The target was an NAD(P)-binding protein from Leotiomycetes.

Target sequence: MASRKLILTISASLHLAGHPISSILSKQWSLAPPELSSRFENIGYQVDPTDPNTVSGLRKVIKERQWDGIIFGWCIRGHVEFTELFEKLVQVAFKELIKNRNGRVEGNEVKVMFCEGPGGLVKAVARNFPGGL

Starting antibody Fv: VH: EVQLVESGGGLVQPGGSLRLSCAASGFTSDYYLMHWVRQAPGKGLEWVASIFPYLDGTSYADSVKGRFTISADTSKNTAYLQMNSLRAEDTAVYYCARSDLSGPFPNNYFEYWGQGTLVTVSS VL: DIQMTQSPSSLSASVGDRVTITCRASQSIIDFLAWYQQKPGKAPKLLIYSASYLQSGVPSRFSGSRSGTDFTLTISSLQPEDFATYYCQQYLTVPTTFGQGTKVEIK

All structures and effects on binding described here were computed with a model, and none was measured.

The first variant combined VH Phe105 to Pro with VH Glu111 to Ala (numbering is sequential along each chain), and its predicted binding was lower. In CDR-H3, VH Phe105 had rested against target Trp74 and Gly78, whereas VH Glu111 had no consistent partner. The variant could not be placed confidently on the target. Replacing an aromatic ring with a small, backbone-constraining proline was the likelier cause, although the substitutions were not separated. The starting sequence remained the working design.

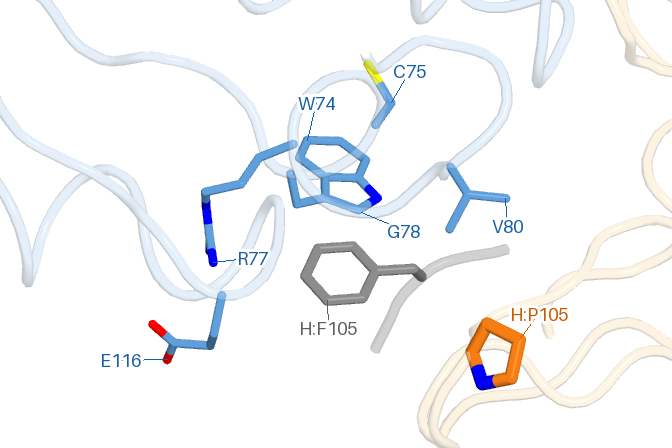
VH Phe105 to Pro is overlaid on the earlier pose, with the old side chain gray, the new one orange, and target Trp74, Cys75, Arg77, Gly78, Val80 and Glu116 blue. Dashes in these pictures mark polar contacts in a single prediction; the text follows the consensus of the predictions, so the two can differ.

With VH Phe105 to Ser and VL Val94 to Thr, predicted binding moved downward. VL Val94 had lain against target Ala17 and formed a backbone-to-backbone hydrogen bond with target His15. Both substitutions put a hydroxyl where a nonpolar side chain had met the target, which may have made burial less favorable. No reliable pose emerged to confirm this, and neither was kept.

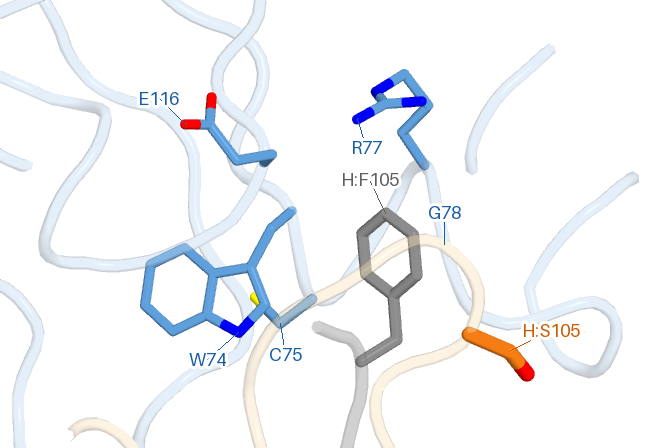
VH Phe105 to Ser is shown with target Trp74, Cys75, Arg77, Gly78 and Glu116.

The binder was next modified by VH Phe105 to Val and VL Tyr91 to Asp, and its modelled affinity fell. VL Tyr91 had hydrogen-bonded to target Glu81. Aspartate is shorter and could have repelled that carboxylate, while valine, although hydrophobic, lacks the reach of phenylalanine. Either might explain why the binding geometry became uncertain. The pair was discarded.

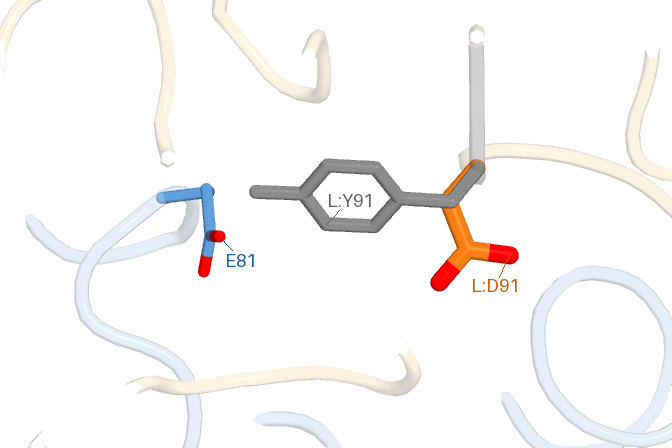
VL Tyr91 to Asp is overlaid on the earlier pose beside target Glu81.

For VH Ser99 to Thr, the model expected binding to hold at about the same level. Neither side chain made steady contact with the target from this CDR-H3 position, so the added methyl group apparently had little to gain or disturb. The working design retained serine.

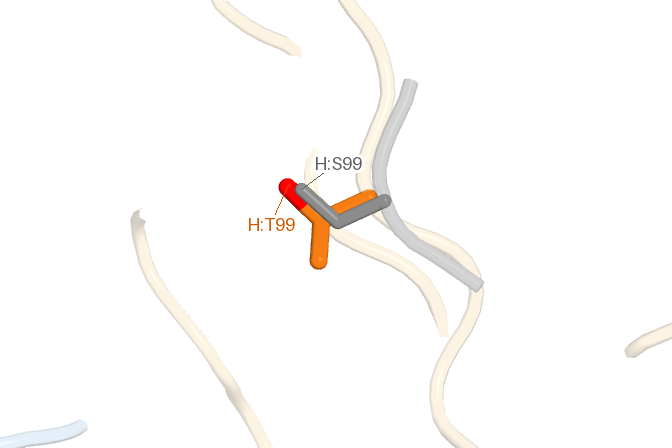
VH Ser99 to Thr is shown with no target residue near enough to be drawn.

VL Ile30 to Tyr with VL Asp31 to Ser was predicted to enhance affinity relative to the working design. In CDR-L1, isoleucine had contacted target Phe82. Tyrosine kept that contact, extended to target Pro49 and Leu85, and hydrogen-bonded to the backbone of that proline. A ring bearing a hydroxyl seemed well suited to this nonpolar patch with an accessible carbonyl.

VL Ser31 lay against target Glu81 as the aspartate had, plausibly with less charge repulsion. Elsewhere, VH Pro106 gained contact with target Ala17. The credit could not be divided between the substitutions, and both were carried forward.

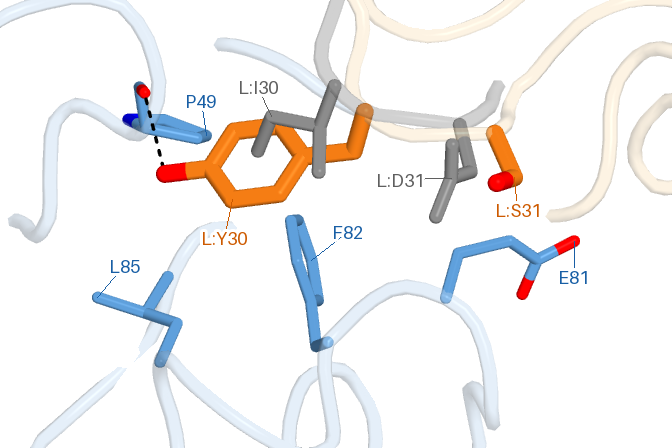
VL Ile30 to Tyr and VL Asp31 to Ser are shown with target Pro49, Glu81, Phe82 and Leu85.

For VH Leu55 to Ile with VL Tyr91 to Arg, predicted binding was far higher. The antibody shifted on the target: where leucine in CDR-H2 had touched target Pro118, isoleucine nestled against target His19, Ser23, Ile24 and Lys27. VH Tyr31 picked up target Pro118 and Gly119, and VH Phe52 reached target Ile24. In exchange, VH Phe105 left target Trp74 and VH Pro106 left target Ala17.

VL Arg91 lacked the former hydrogen bond to target Glu81 and only grazed target His15 and Leu16. The gain therefore seemed to come from the new seating as a whole, which either substitution could have prompted. Both entered the working design.

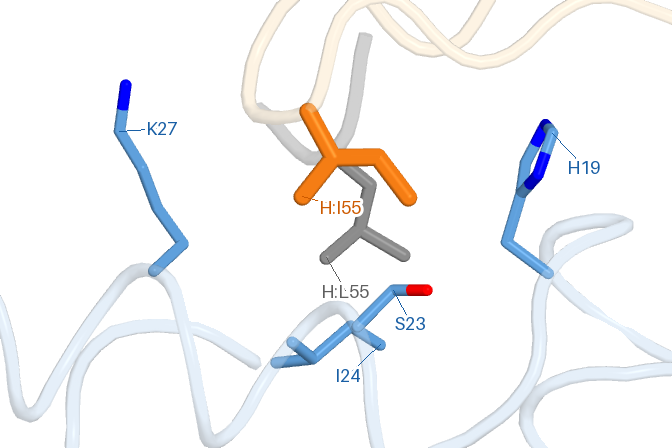
VH Leu55 to Ile is shown with target His19, Ser23, Ile24 and Lys27, the old binder overlaid on the new pose.

With VH Leu101 to Tyr, computed binding turned sharply downward. In the working design this CDR-H3 leucine leaned on target Trp74, but the variant had no well-defined placement. Because the substitution was made alone, the loss could be assigned to it. The site probably depended on the shape of leucine, which a larger, rigid, more polar side chain could not reproduce. Leucine stayed.

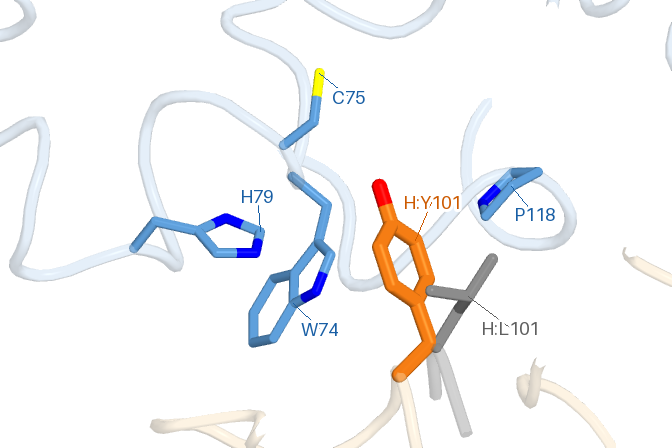
VH Leu101 to Tyr is shown with target Trp74, Cys75, His79 and Pro118.

When the binder was altered by VH Leu101 to Ile and VL Phe32 to Tyr, its predicted affinity fell steeply. VL Phe32 had been surrounded by target Leu16, His79, Glu81 and Phe82, where an added hydroxyl might not have fitted. Isoleucine branches closer to the backbone than leucine and might have met target Trp74 poorly. Without a dependable structure these explanations remained open, and the variant was dropped.

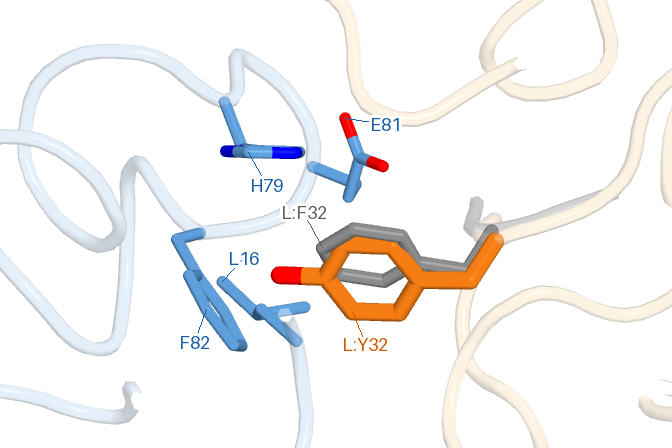
VL Phe32 to Tyr is shown with target Leu16, His79, Glu81 and Phe82.

For VH Tyr54 to Ser with VL Arg91 to Lys, the model expected binding to fall. The tyrosine had covered target Lys27 and Gln28, whereas serine merely brushed target Gln28 and Pro118. Lysine, like arginine before it, hardly engaged the target.

Packing along the target helix also thinned nearby, as VH Phe52 lost target Ile24 and VH Ile55 lost target Ser23 and Lys27. A salt bridge from VH Asp56 to target Lys27 returned, VH Ile55 met target Pro118, and VH Asn108 met target His79, but these apparently did not compensate. The working design was unchanged.

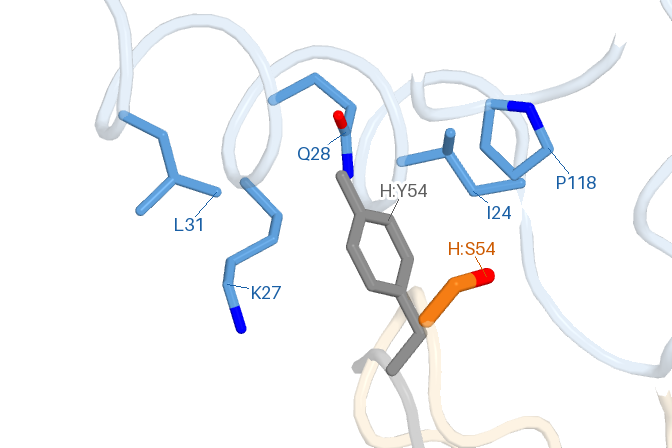
VH Tyr54 to Ser is shown with target Ile24, Lys27, Gln28, Leu31 and Pro118.

VH Leu101 to Ile with VH Tyr109 to Phe was predicted to reduce affinity greatly relative to the working design. VH Tyr109 had hydrogen-bonded to target Glu81, which a phenylalanine side chain cannot do. The model again failed to settle on a complex. Both variants containing VH Ile101 had thus fared badly, suggesting a poor fit at target Trp74, though each carried another plausible cause. Neither substitution was adopted.

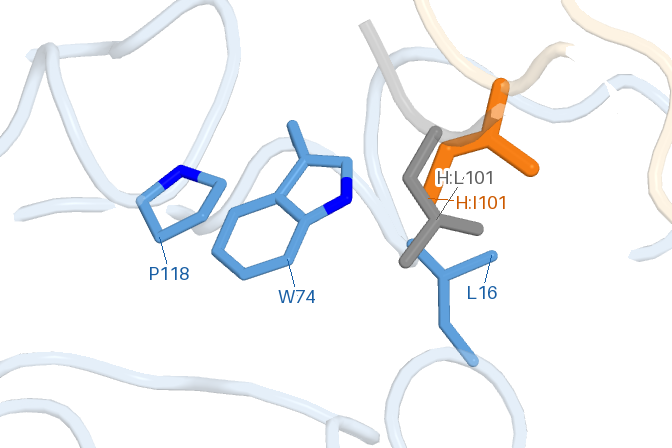
VH Leu101 to Ile is shown with target Leu16, Trp74 and Pro118.

For VH Asn108 to Arg with VL Ser50 to Thr, modelled binding was much lower. VH Asn108 had lightly touched target Leu16 and His79, while VL Ser50 had sat against target Glu81 and hydrogen-bonded to it. A long, charged arginine or an extra methyl group could have crowded this region, but the pose was too uncertain to tell. Both were set aside.

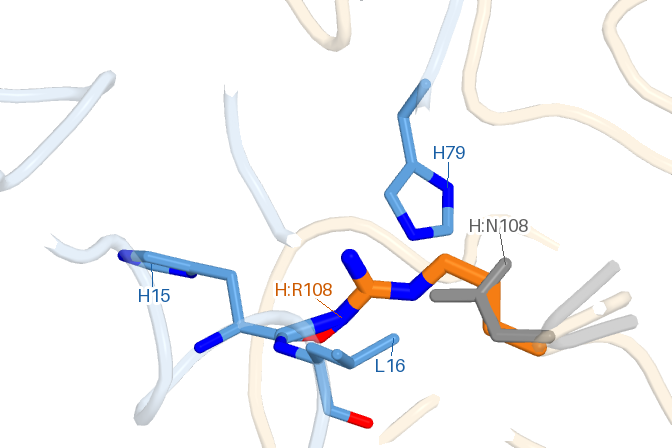
VH Asn108 to Arg is shown with target His15, Leu16 and His79.

With VH Ile55 to Tyr and VL Thr93 to Asn, the predicted change in binding was strongly downward. Tyrosine retained target His19, Ile24 and Lys27 but lost target Ser23. VH Phe52 parted from target Ile24, and VH Tyr54 lost target Lys27 while gaining target Gly119, as though the larger ring had displaced its neighbors. VL Thr93 had only skimmed target His15 and Thr50, and asparagine skimmed the histidine alone. These modest changes did not fully explain so large a loss. The variant was rejected.

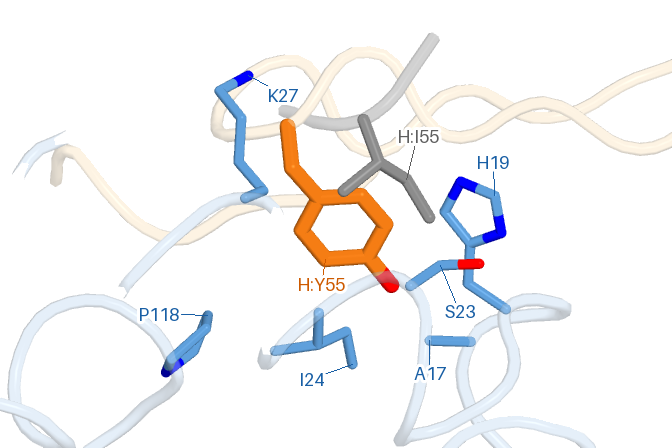
VH Ile55 to Tyr is shown with target Ala17, His19, Ser23, Ile24, Lys27 and Pro118.

The binder was then modified by VL Tyr30 to His and VL Ser31 to Arg, and its computed affinity dropped sharply. No trustworthy arrangement of the complex was found. Histidine may have been too short and polar to preserve the backbone hydrogen bond to target Pro49 and the packing against target Pro49 and Phe82. Arginine offered a charge complementary to target Glu81, but may have been too bulky to replace serine there. The working design stood.

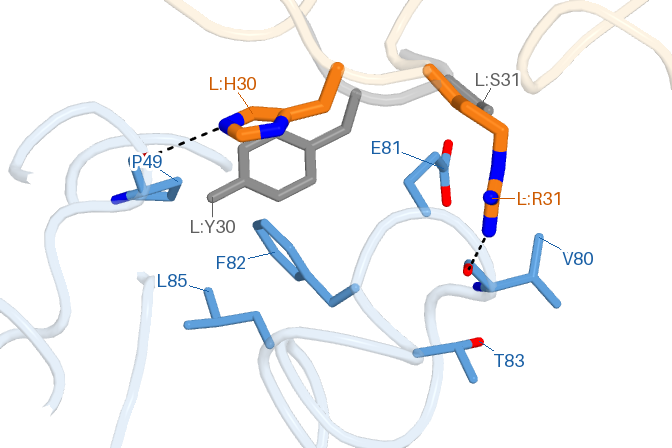
VL Tyr30 to His and VL Ser31 to Arg are shown with target Pro49, Val80, Glu81, Phe82, Thr83 and Leu85.

For VH Gly103 to Pro, the model expected binding to rise. Glycine had scarcely reached target Glu116, whereas the proline ring fitted against target Trp74, Glu116 and Gly117. VH Leu101 gained a backbone hydrogen bond to target Trp74, and VL Val94 recovered its backbone bond with target His15 and its contact with target Ala17.

VH Phe52 lost contact with target Ile24 and Pro118, and VH Gly57 lost a backbone hydrogen bond to target His19. Proline probably outweighed these losses by adding nonpolar surface and stiffening CDR-H3 in a useful conformation. It joined the working design.

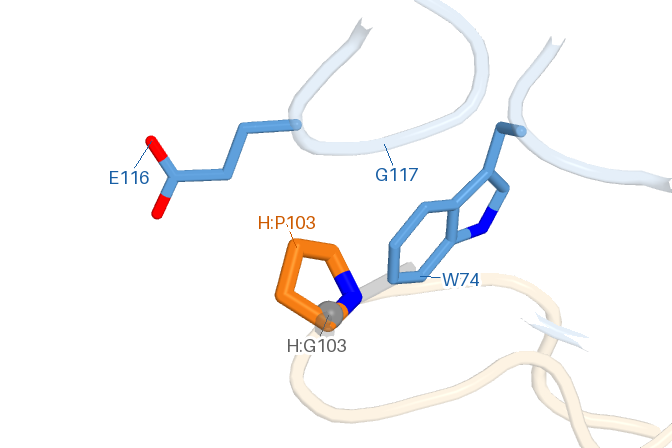
VH Gly103 to Pro is shown with target Trp74, Glu116 and Gly117.

VH Tyr54 to Phe with VL Tyr30 to Trp was predicted to reduce affinity compared with that design. Phenylalanine preserved the contacts with target Lys27 and Gln28. Tryptophan kept the hydrogen bond to the target Pro49 backbone and the contact with target Leu85, but no longer packed against target Pro49 or Phe82. VL Val94 also lost target His15 and Ala17, although VH Gly57 regained its bond to target His19. The pattern implicated tryptophan without proving it responsible, and neither substitution was retained.

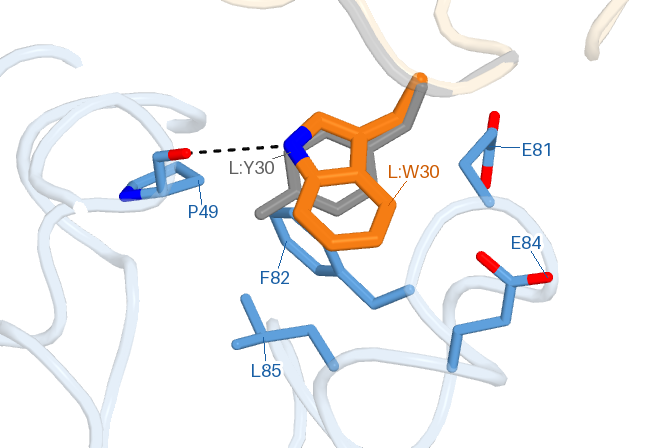
VL Tyr30 to Trp is shown with target Pro49, Glu81, Phe82, Glu84 and Leu85.

For VH Thr58 to Ser with VH Asn108 to Asp, predicted binding was roughly steady. VH position 58 stayed peripheral, trading a glancing contact with target Gly18 for one with target His19. Aspartate remained against target His79 and added a hydrogen bond to it, a gain perhaps offset by the cost of desolvating a charge. The pair was not carried forward.

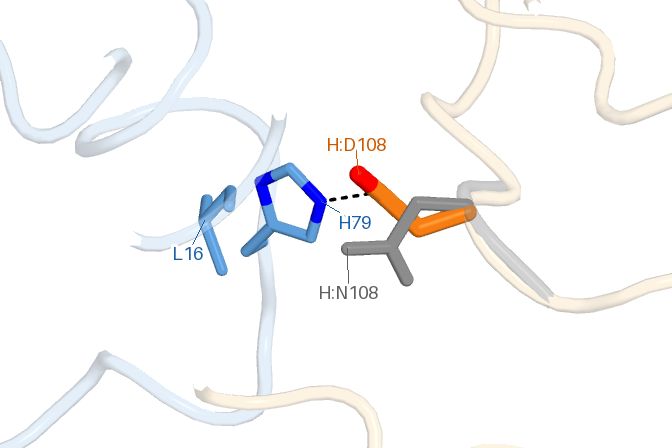
VH Asn108 to Asp is shown with target Leu16 and His79.

The best design overall carried VH Leu55 to Ile, VH Gly103 to Pro, VL Ile30 to Tyr, VL Asp31 to Ser and VL Tyr91 to Arg. Its interface was modelled with confidence, and its predicted binding was far better than that of the starting antibody.

Final sequence: VH: EVQLVESGGGLVQPGGSLRLSCAASGFTSDYYLMHWVRQAPGKGLEWVASIFPYIDGTSYADSVKGRFTISADTSKNTAYLQMNSLRAEDTAVYYCARSDLSPPFPNNYFEYWGQGTLVTVSS VL: DIQMTQSPSSLSASVGDRVTITCRASQSIYSFLAWYQQKPGKAPKLLIYSASYLQSGVPSRFSGSRSGTDFTLTISSLQPEDFATYYCQQRLTVPTTFGQGTKVEIK

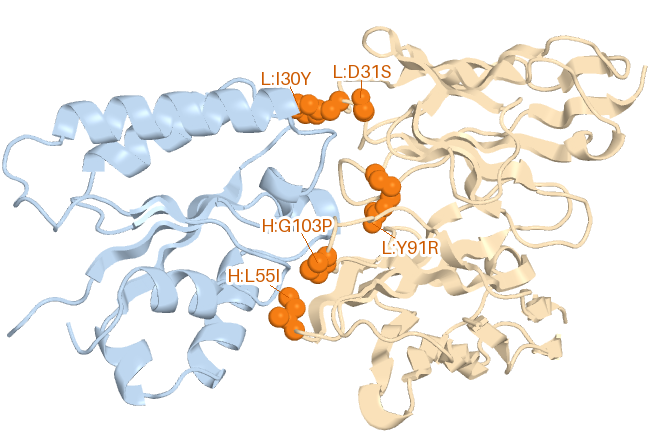
The final complex is shown with the target pale blue, the binder pale orange, and side chains that differ from the start as orange spheres.

The predictions favored a binder with closely fitted nonpolar side chains around target Trp74, supplied by VH Leu101, Pro103 and Pro106. The evidence was most direct here, since single substitutions supported leucine over tyrosine at VH 101 and proline over glycine at VH 103. Along the target helix from Ser23 to Gln28, the preferred combination was a compact, branched VH Ile55 beside an aromatic ring at VH 54, with VH Tyr31 covering target Pro118 and Gly119 nearby.

Around target Pro49 and Phe82, the predictions favored aromatic VL Tyr30 and Phe32, supported by VL Leu92. Target Glu81 was best met by neutral hydroxyl-bearing residues: VH Tyr109 and VL Ser50 as hydrogen-bond partners, with a small VL Ser31 alongside. VL Val94 secured target His15 through its backbone, and VL Arg91 accompanied the favored pose despite making little contact itself.

The features to avoid, inferred mostly from paired substitutions, were extra bulk at fitted positions, acidic residues near target Glu81, and removal of the VH Tyr109 hydroxyl or the VH Tyr54 ring. Replacing VH Phe105 was also disfavored, although it was tested only before the pose shifted.